The target is arsenate reductase, with this sequence: MKQVTLYGLNKCSTCVKARDWLAARGVAHDFVDYRDHPVPAATLKQWAGKVGGWEKLVNRTSMTWRALSDERKAARSDAEWTALIAEYPALVRRPVTVTPDGEVTVGFSEKRYGERFA

The starting binder is a nanobody, numbered sequentially along its chain: EVQLVESGGGLVQPGGSLRLSCAASGFDFDYYDMSWVRQAPGKGLEWVADIMASGVFKYYVDSVKGRFTISRDNAKKSLYLQMNSLRAEDTAVYYCARPRDNYEPPWETDHRGQGTLVTVSS

The predicted pose of the binder on its target:
Amino acid sequence: MKQVTLYGLNKCSTCVKARDWLAARGVAHDFVDYRDHPVPAATLKQWAGKVGGWEKLVNRTSMTWRALSDERKAARSDAEWTALIAEYPALVRRPVTVTPDGEVTVGFSEKRYGERFA
Amino acid sequence: EVQLVESGGGLVQPGGSLRLSCAASGFDFDYYDMSWVRQAPGKGLEWVADIMASGVFKYYVDSVKGRFTISRDNAKKSLYLQMNSLRAEDTAVYYCARPRDNYEPPWETDHRGQGTLVTVSS
């Protein structure tokens, strides 16, 4: 049965909050830790397209991003972005929430989830 | 502008209790998760507790579980920390904070108050 899938890091507090919220509302979901199970490049490209671009998918305020050299921060192509994420999965905003209809969002708030899963 | 004002700190004996308050203004308080963080003398910031916007879900660092209770009153735009069974290692400046979306330990916040000092000493 197709379910809501969350992608992120299992110890990330925002991911824990999202999972707790869904469980409390009886919303069945799967969770994929994307360090353990790398997301294929084609899927990352689809997510980037659905959320409005690579800059919407990648957290450029994270400590991981800030530690990158200027050369690495200059990614422009889909291939450069997917290669960067393959090396540093933690750059992807989390959780990535994929519903069975293929809608994709990043991040969590009770308000946004309440509107989406009402 | 976002303002967070902590109060309720003071000197207390080990085993004692204090209740911290935080008055929030300048934003839609009930749409945001809130945190307490603390800084012991000469140390970095340590995350203490989170409460989600609704007030239903609460999270604590292991060292305070069972002793501290975070709560909020969205109508009064206020955040609280009830601290029981206080220990010397709880001595710190306590800050009311609005956490960032992407935080992991160490916690990052986008706004903090000026803090309130809690001293636990015999």
């Amino acid at each position: 049965m197709k379910q809501v899938t969350l992608y992120g890091l299992n110890k990330c507090s925002t991911c824990v909050k999202a999972r707790d919220w869904l469980a409390a509302r009886g919303v069945a979901h799967d969770f994929v830790d994307y360090r353990d199970h790398p997301v294929p490049a084609a899927t990352l490209k689809q997510w980037a397209g659905k959320v409005g671009g690579w800059e919407k998918l990648v957290n450029r305020t994270s400590m991981t991003w800030r530690a990158l050299s200027d050369e690495r921060k200059a990614a422009r192509s889909d291939a450069e972005w997917t290669a960067l994420i393959a090396e540093y999965p933690a750059l992807v905003r989390r959780p990535v929430t994929v519903t069975p209809d293929g809608e994709v969002t990043v991040g969590f708030s009770e308000k946004r989830y309440g509107e989406r899963f009402a | 502008e976002v303002q967070l004002v902590e109060s309720g700190g003071g000197l207390v004996q080990p085993g004692g209790s204090l209740r911290l308050s935080c008055a929030a203004s300048g934003f839609d308080f009930d749409y945001y998760d809130m945190s307490w963080v603390r800084q012991a003398p000469g140390k970095g910031l340590e995350w203490v507790a989170d409460i989600m916007a609704s007030g239903v879900f609460k999270y604590y660092v292991d060292s305070v579980k069972g002793r501290f209770t975070i709560s909020r009153d969205n109508a009064k735009k206020s955040l609280y920390l009830q601290m029981n069974s206080l220990r010397a290692e709880d001595t710190a400046v306590y800050y009311c904070a609005r956490p960032r979306d992407n935080y992991e330990p160490p916690w990052e916040t986008d706004h903090r108050g000026q803090g309130t000092l809690v001293t636990v000493s015999s």

All structures and binding changes here are computed predictions, and none has been measured.

Replacing M with L at position 52 and S with D at position 54 in the binder is expected to lower affinity for the target sharply. Both positions are in CDR2. In the parent, here the starting design, M52 lies against the target's K17, F108 and E110, while S54 hydrogen-bonds to E110 through backbone and side chain. The mutant has no reliable pose, so we have to reason from those contacts. Aspartate would put a negative charge beside E110, and branched leucine may fit less well than flexible methionine.

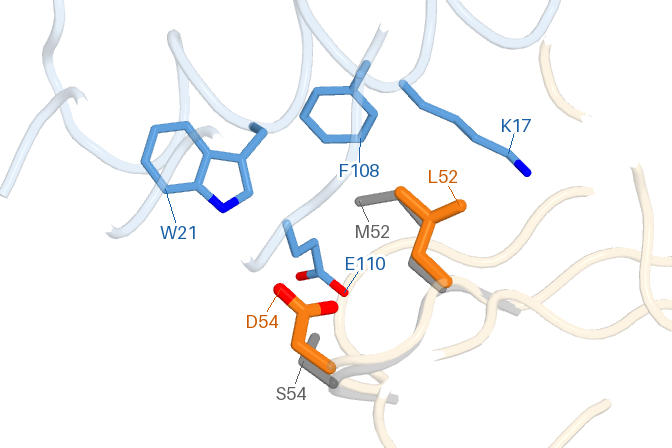
M to L at position 52 and S to D at position 54, laid onto the parent's pose, with old side chains gray, new ones orange, and the target's K17, W21, F108 and E110 blue. The close-ups each come from a single predicted structure, whose polar contacts are dashed; only those that persist from model to model count as bonds in the text.

According to the structural model, M to N at position 52 with S to H at position 54 greatly decreases binding to the target. No convincing complex emerges, and the parent stays. Asparagine is shorter and more polar than methionine, a poor substitute against the ring of the target's F108, and histidine may be too bulky where serine meets the target's E110. Either could account for the loss.

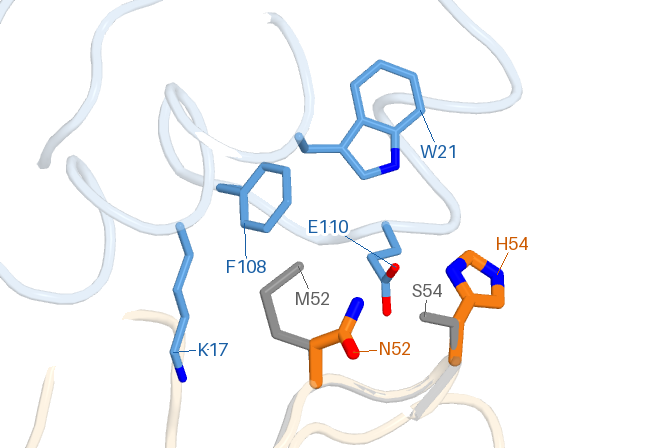
M to N at position 52 and S to H at position 54, laid onto the parent's pose beside the target's K17, W21, F108 and E110.

Y to E at position 59 with D to S at position 101 is a large predicted loss for binding. The parent's Y59, in CDR2, rests against the target's K17 and D20 and hydrogen-bonds to D20, whereas D101, in CDR3, only grazes the target's T14. The mutant cannot be placed with confidence. I suspect position 59, where glutamate removes the ring and sets one acid against another, but the pair does not separate the effects.

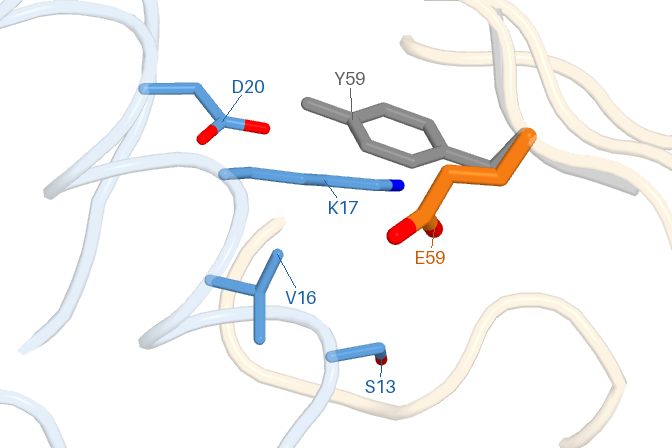
Y to E at position 59, laid onto the parent's pose, with the target's S13, V16, K17 and D20.

D to N at position 33 in the binder is expected to lower affinity severely. This CDR1 aspartate forms a salt bridge with the target's K17, although it also sits near the like charge of the target's E110. Asparagine keeps nearly the same shape without the charge, and that alone leaves the pose uncertain. The attraction to K17 appears to be worth much more than any relief from repulsion, and D33 stays.

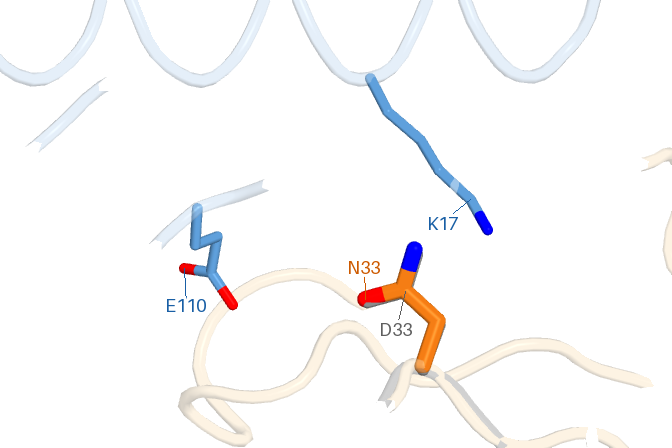
D to N at position 33, laid onto the parent's pose near the target's K17 and E110.

In the structural model, A to S at position 53 with D to E at position 101 increases binding. The binder's A53 already has a backbone hydrogen bond to the target's E110, and serine keeps it while adding a bond from its hydroxyl. At position 101, a marginal contact with the target's T14 gives way to a salt bridge with its R112, plausibly because glutamate reaches farther. Either replacement may supply the gain, and both carry forward in the new parent.

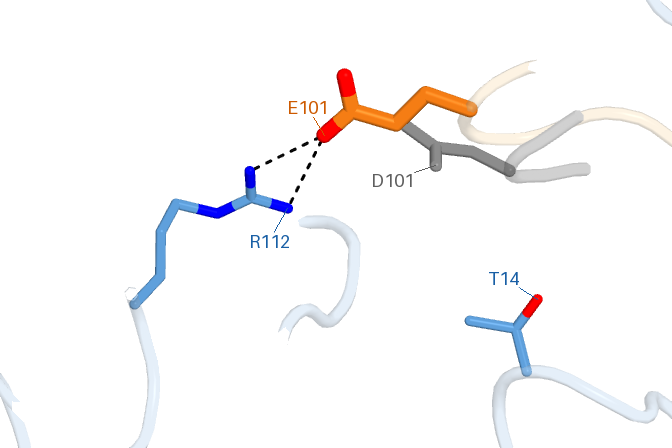
D to E at position 101, with the target's T14 and R112.

D to E at position 33 with F to Y at position 57 is a heavy loss for computed binding. Glutamate preserves the charge facing the target's K17, but its extra length may spoil the salt bridge or bring it closer to the target's E110. The binder's F57, in CDR2, covers D20, W21 and A24 on a target helix, where an added hydroxyl may be hard to accommodate. Without a trustworthy pose, I cannot choose between these explanations.

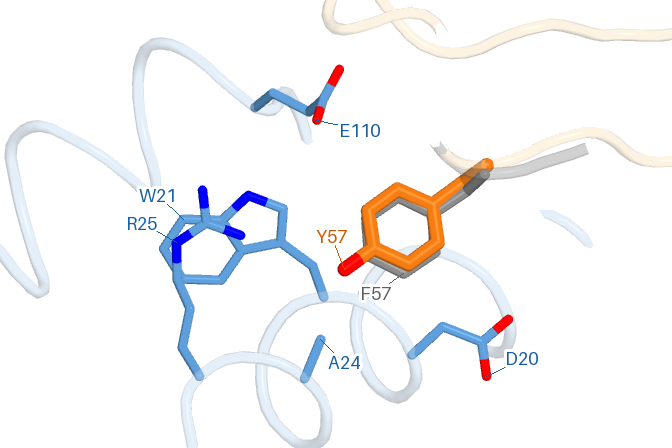
F to Y at position 57, with the target's D20, W21, A24, R25 and E110.

D to Y at position 33, again with F to Y at position 57, is expected to weaken affinity greatly. This time the binder gives up the charge that pairs with the target's K17 and puts a large ring in its place, and no dependable pose results. Since losing that charge was costly by itself, this mutant says little about whether position 57 tolerates tyrosine.

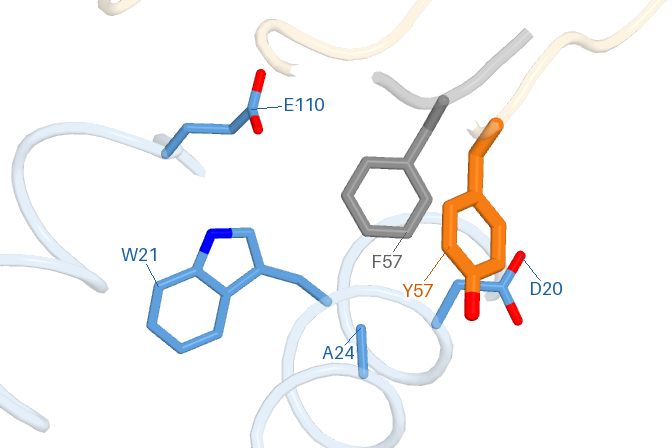
F to Y at position 57, beside the target's D20, W21, A24 and E110.

According to the model, S to K at position 54 with F to R at position 57 strongly decreases binding. Positive charges might seem suited to the target's E110 and D20, yet the mutant finds no well-defined position. The parent meets E110 with a short hydroxyl and the target's W21 and A24 with a flat hydrophobic ring. Long, flexible, charged side chains probably reproduce neither arrangement.

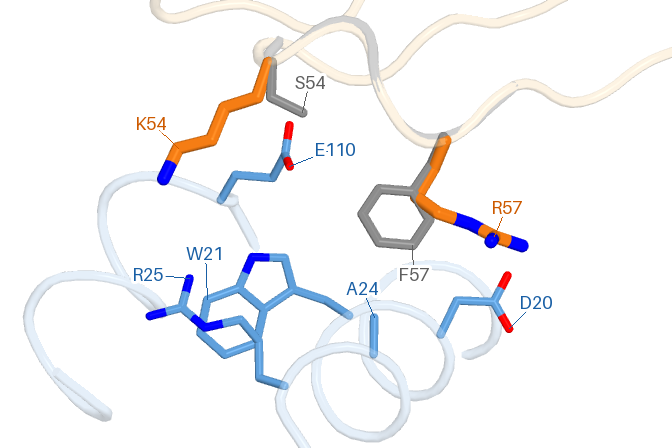
S to K at position 54 and F to R at position 57, laid onto the parent's pose, with the target's D20, W21, A24, R25 and E110.

M to V at position 52 with S to N at position 53 is a major predicted loss for binding. Valine is short and branches near the backbone, so it is unlikely to span the target's K17, F108 and E110 as methionine does. Asparagine may also disturb the hydrogen bonds from the binder's S53 to E110. The mutant's placement is too uncertain to check either idea.

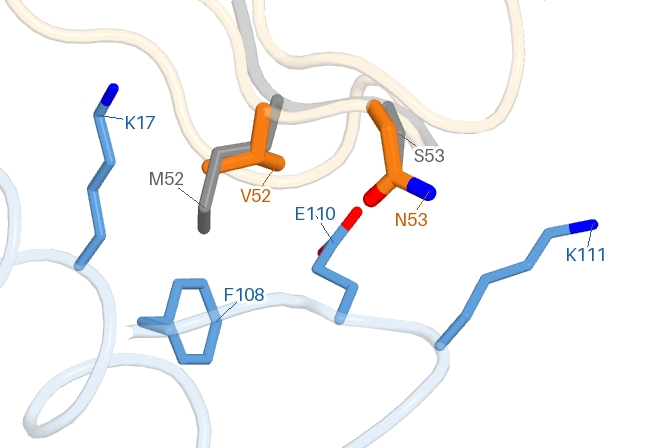
M to V at position 52 and S to N at position 53, with the target's K17, F108, E110 and K111.

D to S at position 33 in the binder is expected to reduce affinity drastically. The model again settles on no clear pose. Serine is small and polar, so crowding is an unlikely cause, but it cannot form a salt bridge with the target's K17. Together with the asparagine mutant, this argues that the position needs a negative charge.

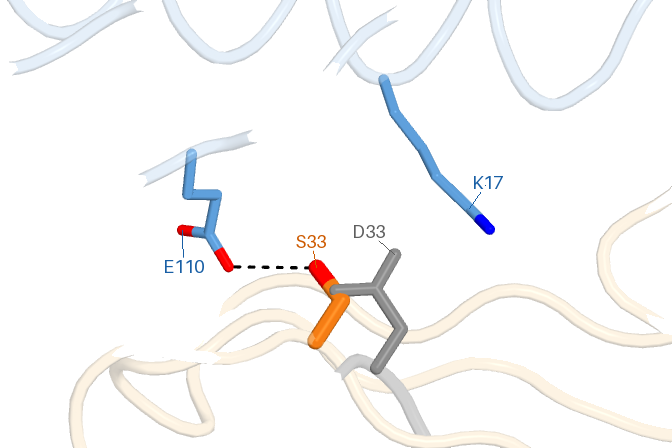
D to S at position 33, with the target's K17 and E110.

As modelled, S to N at position 54 with N to L at position 102 decreases binding by a wide margin. The parent's S54 bonds to the target's E110, and its N102, in CDR3, makes a backbone hydrogen bond to the target's N59. A larger amide may not fit the serine's place. Leucine could in principle keep a backbone bond, but it brings a greasy side chain into polar surroundings. With no secure pose, both remain suspects.

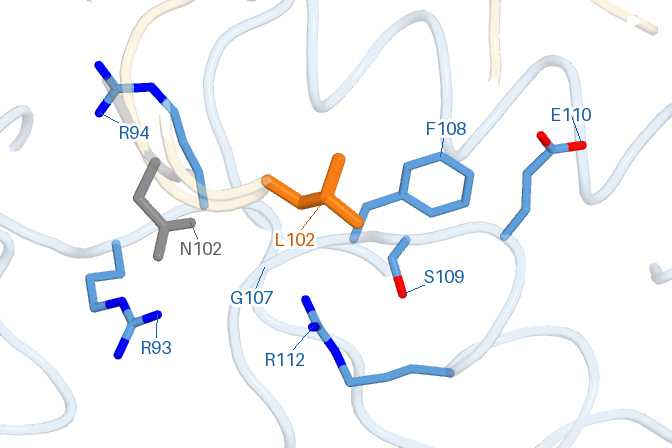
N to L at position 102, laid onto the parent's pose, with target residues including R93, R94, G107 and F108.

Y to Q at position 103 is a predicted gain for binding. In the parent, this CDR3 tyrosine only brushes the target's T61 and R66, and glutamine makes no persistent contact at all, so its own contacts do not explain the result. The changes show up in its neighbours: the binder's E101 now lies against the target's G107 and hydrogen-bonds to the backbone of F108, while the binder's N102 gains a hydrogen bond to the target's T14. Removing a bulky, underused ring may let the loop settle better. This mutant becomes the parent.

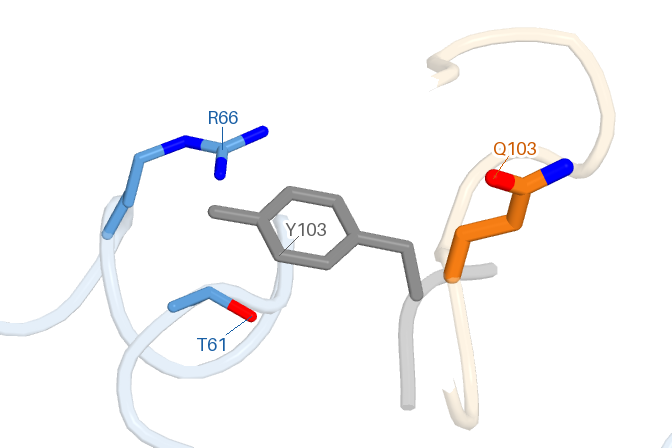
Y to Q at position 103, with the target's T61 and R66.

Y to W at position 59 in the binder is expected to lower affinity steeply. Tyrosine lays its ring against the target's K17 and D20 and offers its hydroxyl to D20. Tryptophan is also aromatic, but it is wider and its hydrogen-bond donor points elsewhere, and the mutant has no credible pose. This single replacement suggests that the site depends on tyrosine's shape, its hydroxyl, or both.

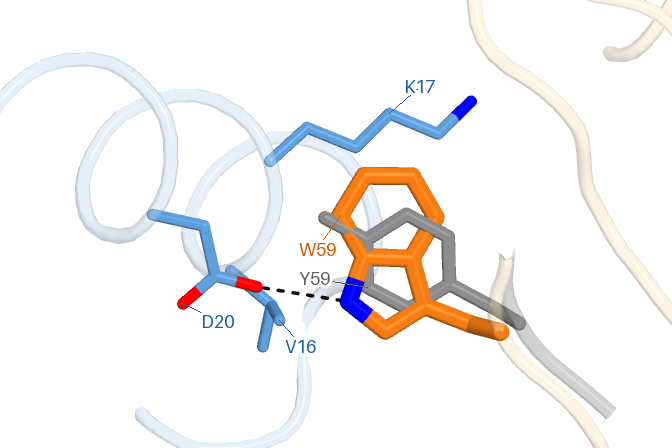
Y to W at position 59, with the target's V16, K17 and D20.

According to the structural model, D to P at position 33 with S to Y at position 53 greatly decreases binding. Proline cannot pair with the target's K17 and may distort CDR1, while tyrosine puts a large ring where serine bonds closely to the target's E110. The complex is left poorly defined, and the missing charge at position 33 could be sufficient cause.

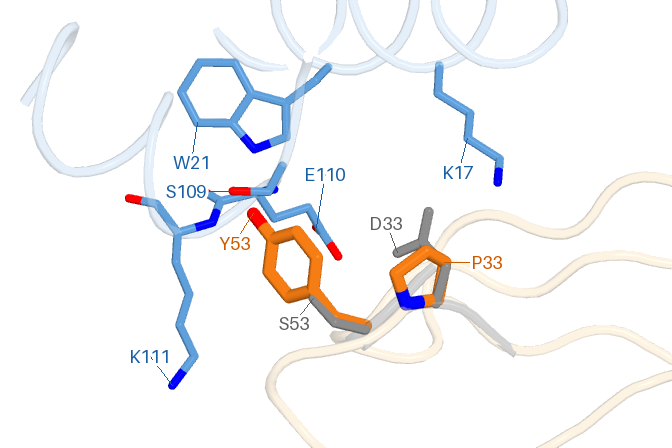
D to P at position 33 and S to Y at position 53, laid onto the parent's pose, with the target's K17, W21, S109, E110 and K111.

D to Y at position 33 with E to D at position 104 is a large loss for modelled binding. Here there is a pose to inspect, and it has shifted. The binder's Y33 leans on the target's K17 and F108 and makes a backbone hydrogen bond to E110, but the salt bridge is gone. In CDR3, E104 had touched the target's S62 and bonded to T64; D104 instead meets the target's C12 and T14 and forms a salt bridge with R94.

Elsewhere, the binder's M52 and E101 pick up the target's W21 and S109, respectively, but its S54 loses the hydrogen bonds to E110 and its F57 leaves W21. The new contacts apparently do not repay the loss of the original arrangement, and the parent is kept.

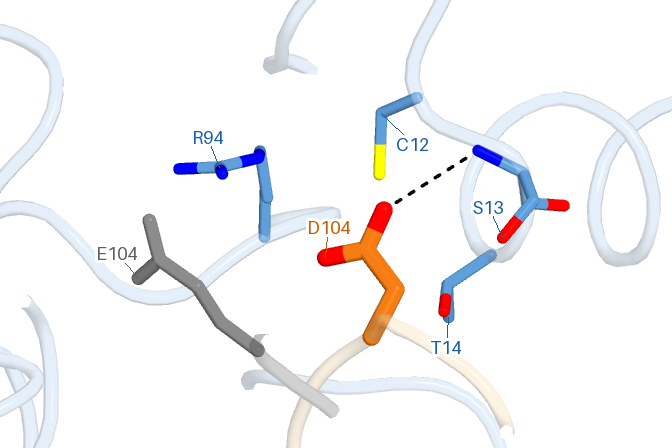
E to D at position 104, with the parent laid onto the mutant's pose beside the target's C12, S13, T14 and R94.

S to D at position 54 in the binder is expected to cut affinity sharply. A hydroxyl that donates a hydrogen bond to the target's E110 becomes a carboxylate that should repel it, and no reliable pose remains. Because this replacement is so damaging alone, its earlier pairing with leucine at position 52 tells us little about the leucine.

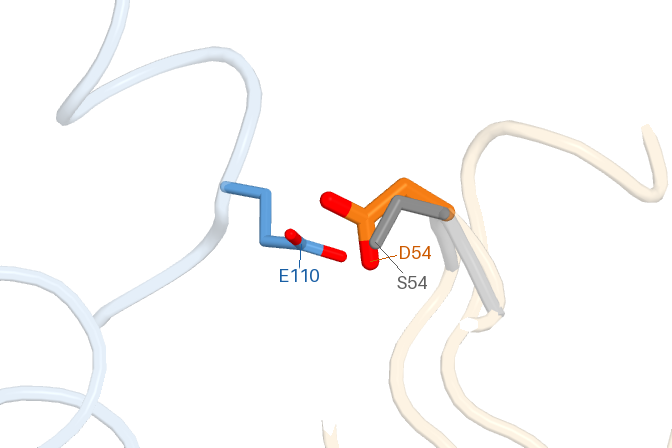
S to D at position 54, laid onto the parent's pose next to the target's E110.

In the model, D to Y at position 33 with N to S at position 102 severely decreases binding. The current parent's N102 is well connected, with backbone hydrogen bonds to the target's T14 and N59, side-chain bonds to T14 and the backbone of R94, and close contact with R94. Serine may be too short to maintain this network. However, the mutant's pose is unresolved and it also lacks the charge facing the target's K17, so serine's share is unknown.

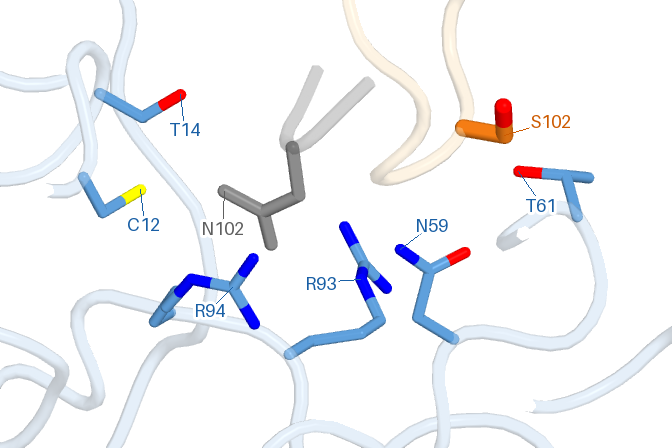
N to S at position 102, laid onto the parent's pose, with the target's C12, T14, N59, T61, R93 and R94.

Y to D at position 31 with P to Y at position 105 is a computed gain for binding. In CDR1, Y31 simply rests against the target's K111, whereas aspartate forms a salt bridge with it. In CDR3, both proline and tyrosine contact the target's M63, though tyrosine offers a broader surface and a freer backbone.

The loop's other contacts rearrange. The binder's N102 gains a backbone hydrogen bond to the target's R94, Q103 bonds to the target's S13, and E104 to the backbone of the target's T64. Meanwhile the binder's E101 lets go of G107 and F108, and N102 loses its side-chain bond to T14. The new charge pair is an appealing explanation, but neither replacement is tested alone. Both pass into the new parent.

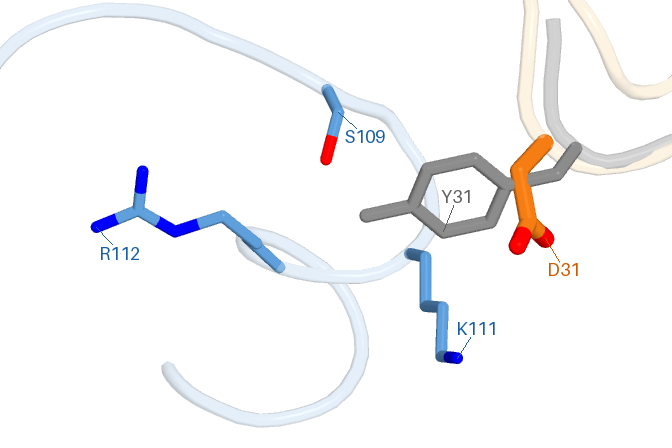
Y to D at position 31, with the target's S109, K111 and R112.

N to Q at position 102 with E to T at position 104 in the binder is expected to lower affinity. Glutamine retains contact with the target's R93 but loses asparagine's hydrogen bonds to T14 and R94. Threonine only skims the target's S62 and M63, where glutamate had bonded to both the backbone and side chain of T64. One side chain seems too long and the other too short, although their separate costs are unknown. The parent stays.

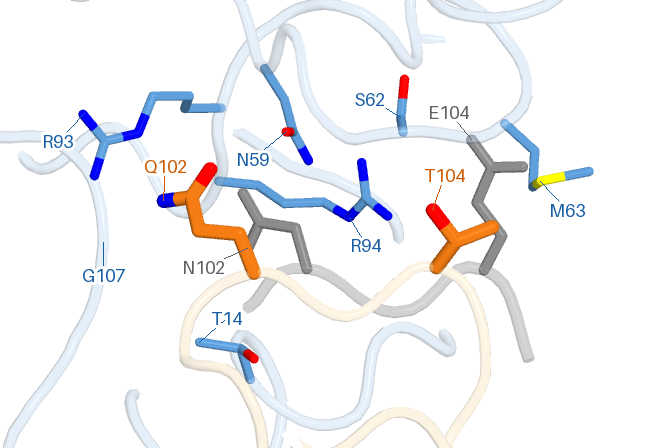
N to Q at position 102 and E to T at position 104, with target residues including T14, S62, M63, R93 and R94.

The best design overall is that parent, which carries Y to D at position 31, A to S at position 53, D to E at position 101, Y to Q at position 103 and P to Y at position 105. It is predicted to bind far better than the start, with moderate confidence in the modelled interface.

Its sequence is: EVQLVESGGGLVQPGGSLRLSCAASGFDFDDYDMSWVRQAPGKGLEWVADIMSSGVFKYYVDSVKGRFTISRDNAKKSLYLQMNSLRAEDTAVYYCARPRENQEYPWETDHRGQGTLVTVSS

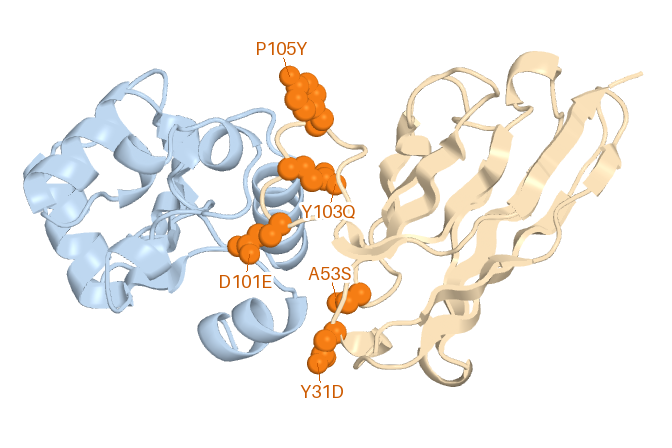
The whole final complex, with the target pale blue, the binder pale orange, and side chains that differ from the start as orange spheres.

The predictions favor a binder whose CDR1 and CDR2 fit closely around the target's K17 and E110. The firmest evidence, from single replacements, supports aspartate at position 33 to pair with K17, a small hydrogen-bonding serine at 54 for E110, and tyrosine at 59 against the target's K17 and D20. The binder's D50 also pairs with K17 but is never varied. Its flexible M52 and aromatic F57 supply hydrophobic contact and S53 adds a hydroxyl for E110, although these positions change only alongside others.

The predicted gains mostly involve positions around that core. They favor a combination of acids at binder positions 31 and 101, which end up facing the target's K111 and R93, glutamine over tyrosine at 103, and tyrosine at 105, which joins the binder's W107 and E108 against the target's M63. The binder's N102 and E104 appear worth keeping for their hydrogen bonds to the target's T14, R94 and T64. What the predictions disfavor most clearly is removing the charge at position 33, placing an acid at 54, or enlarging the ring at 59.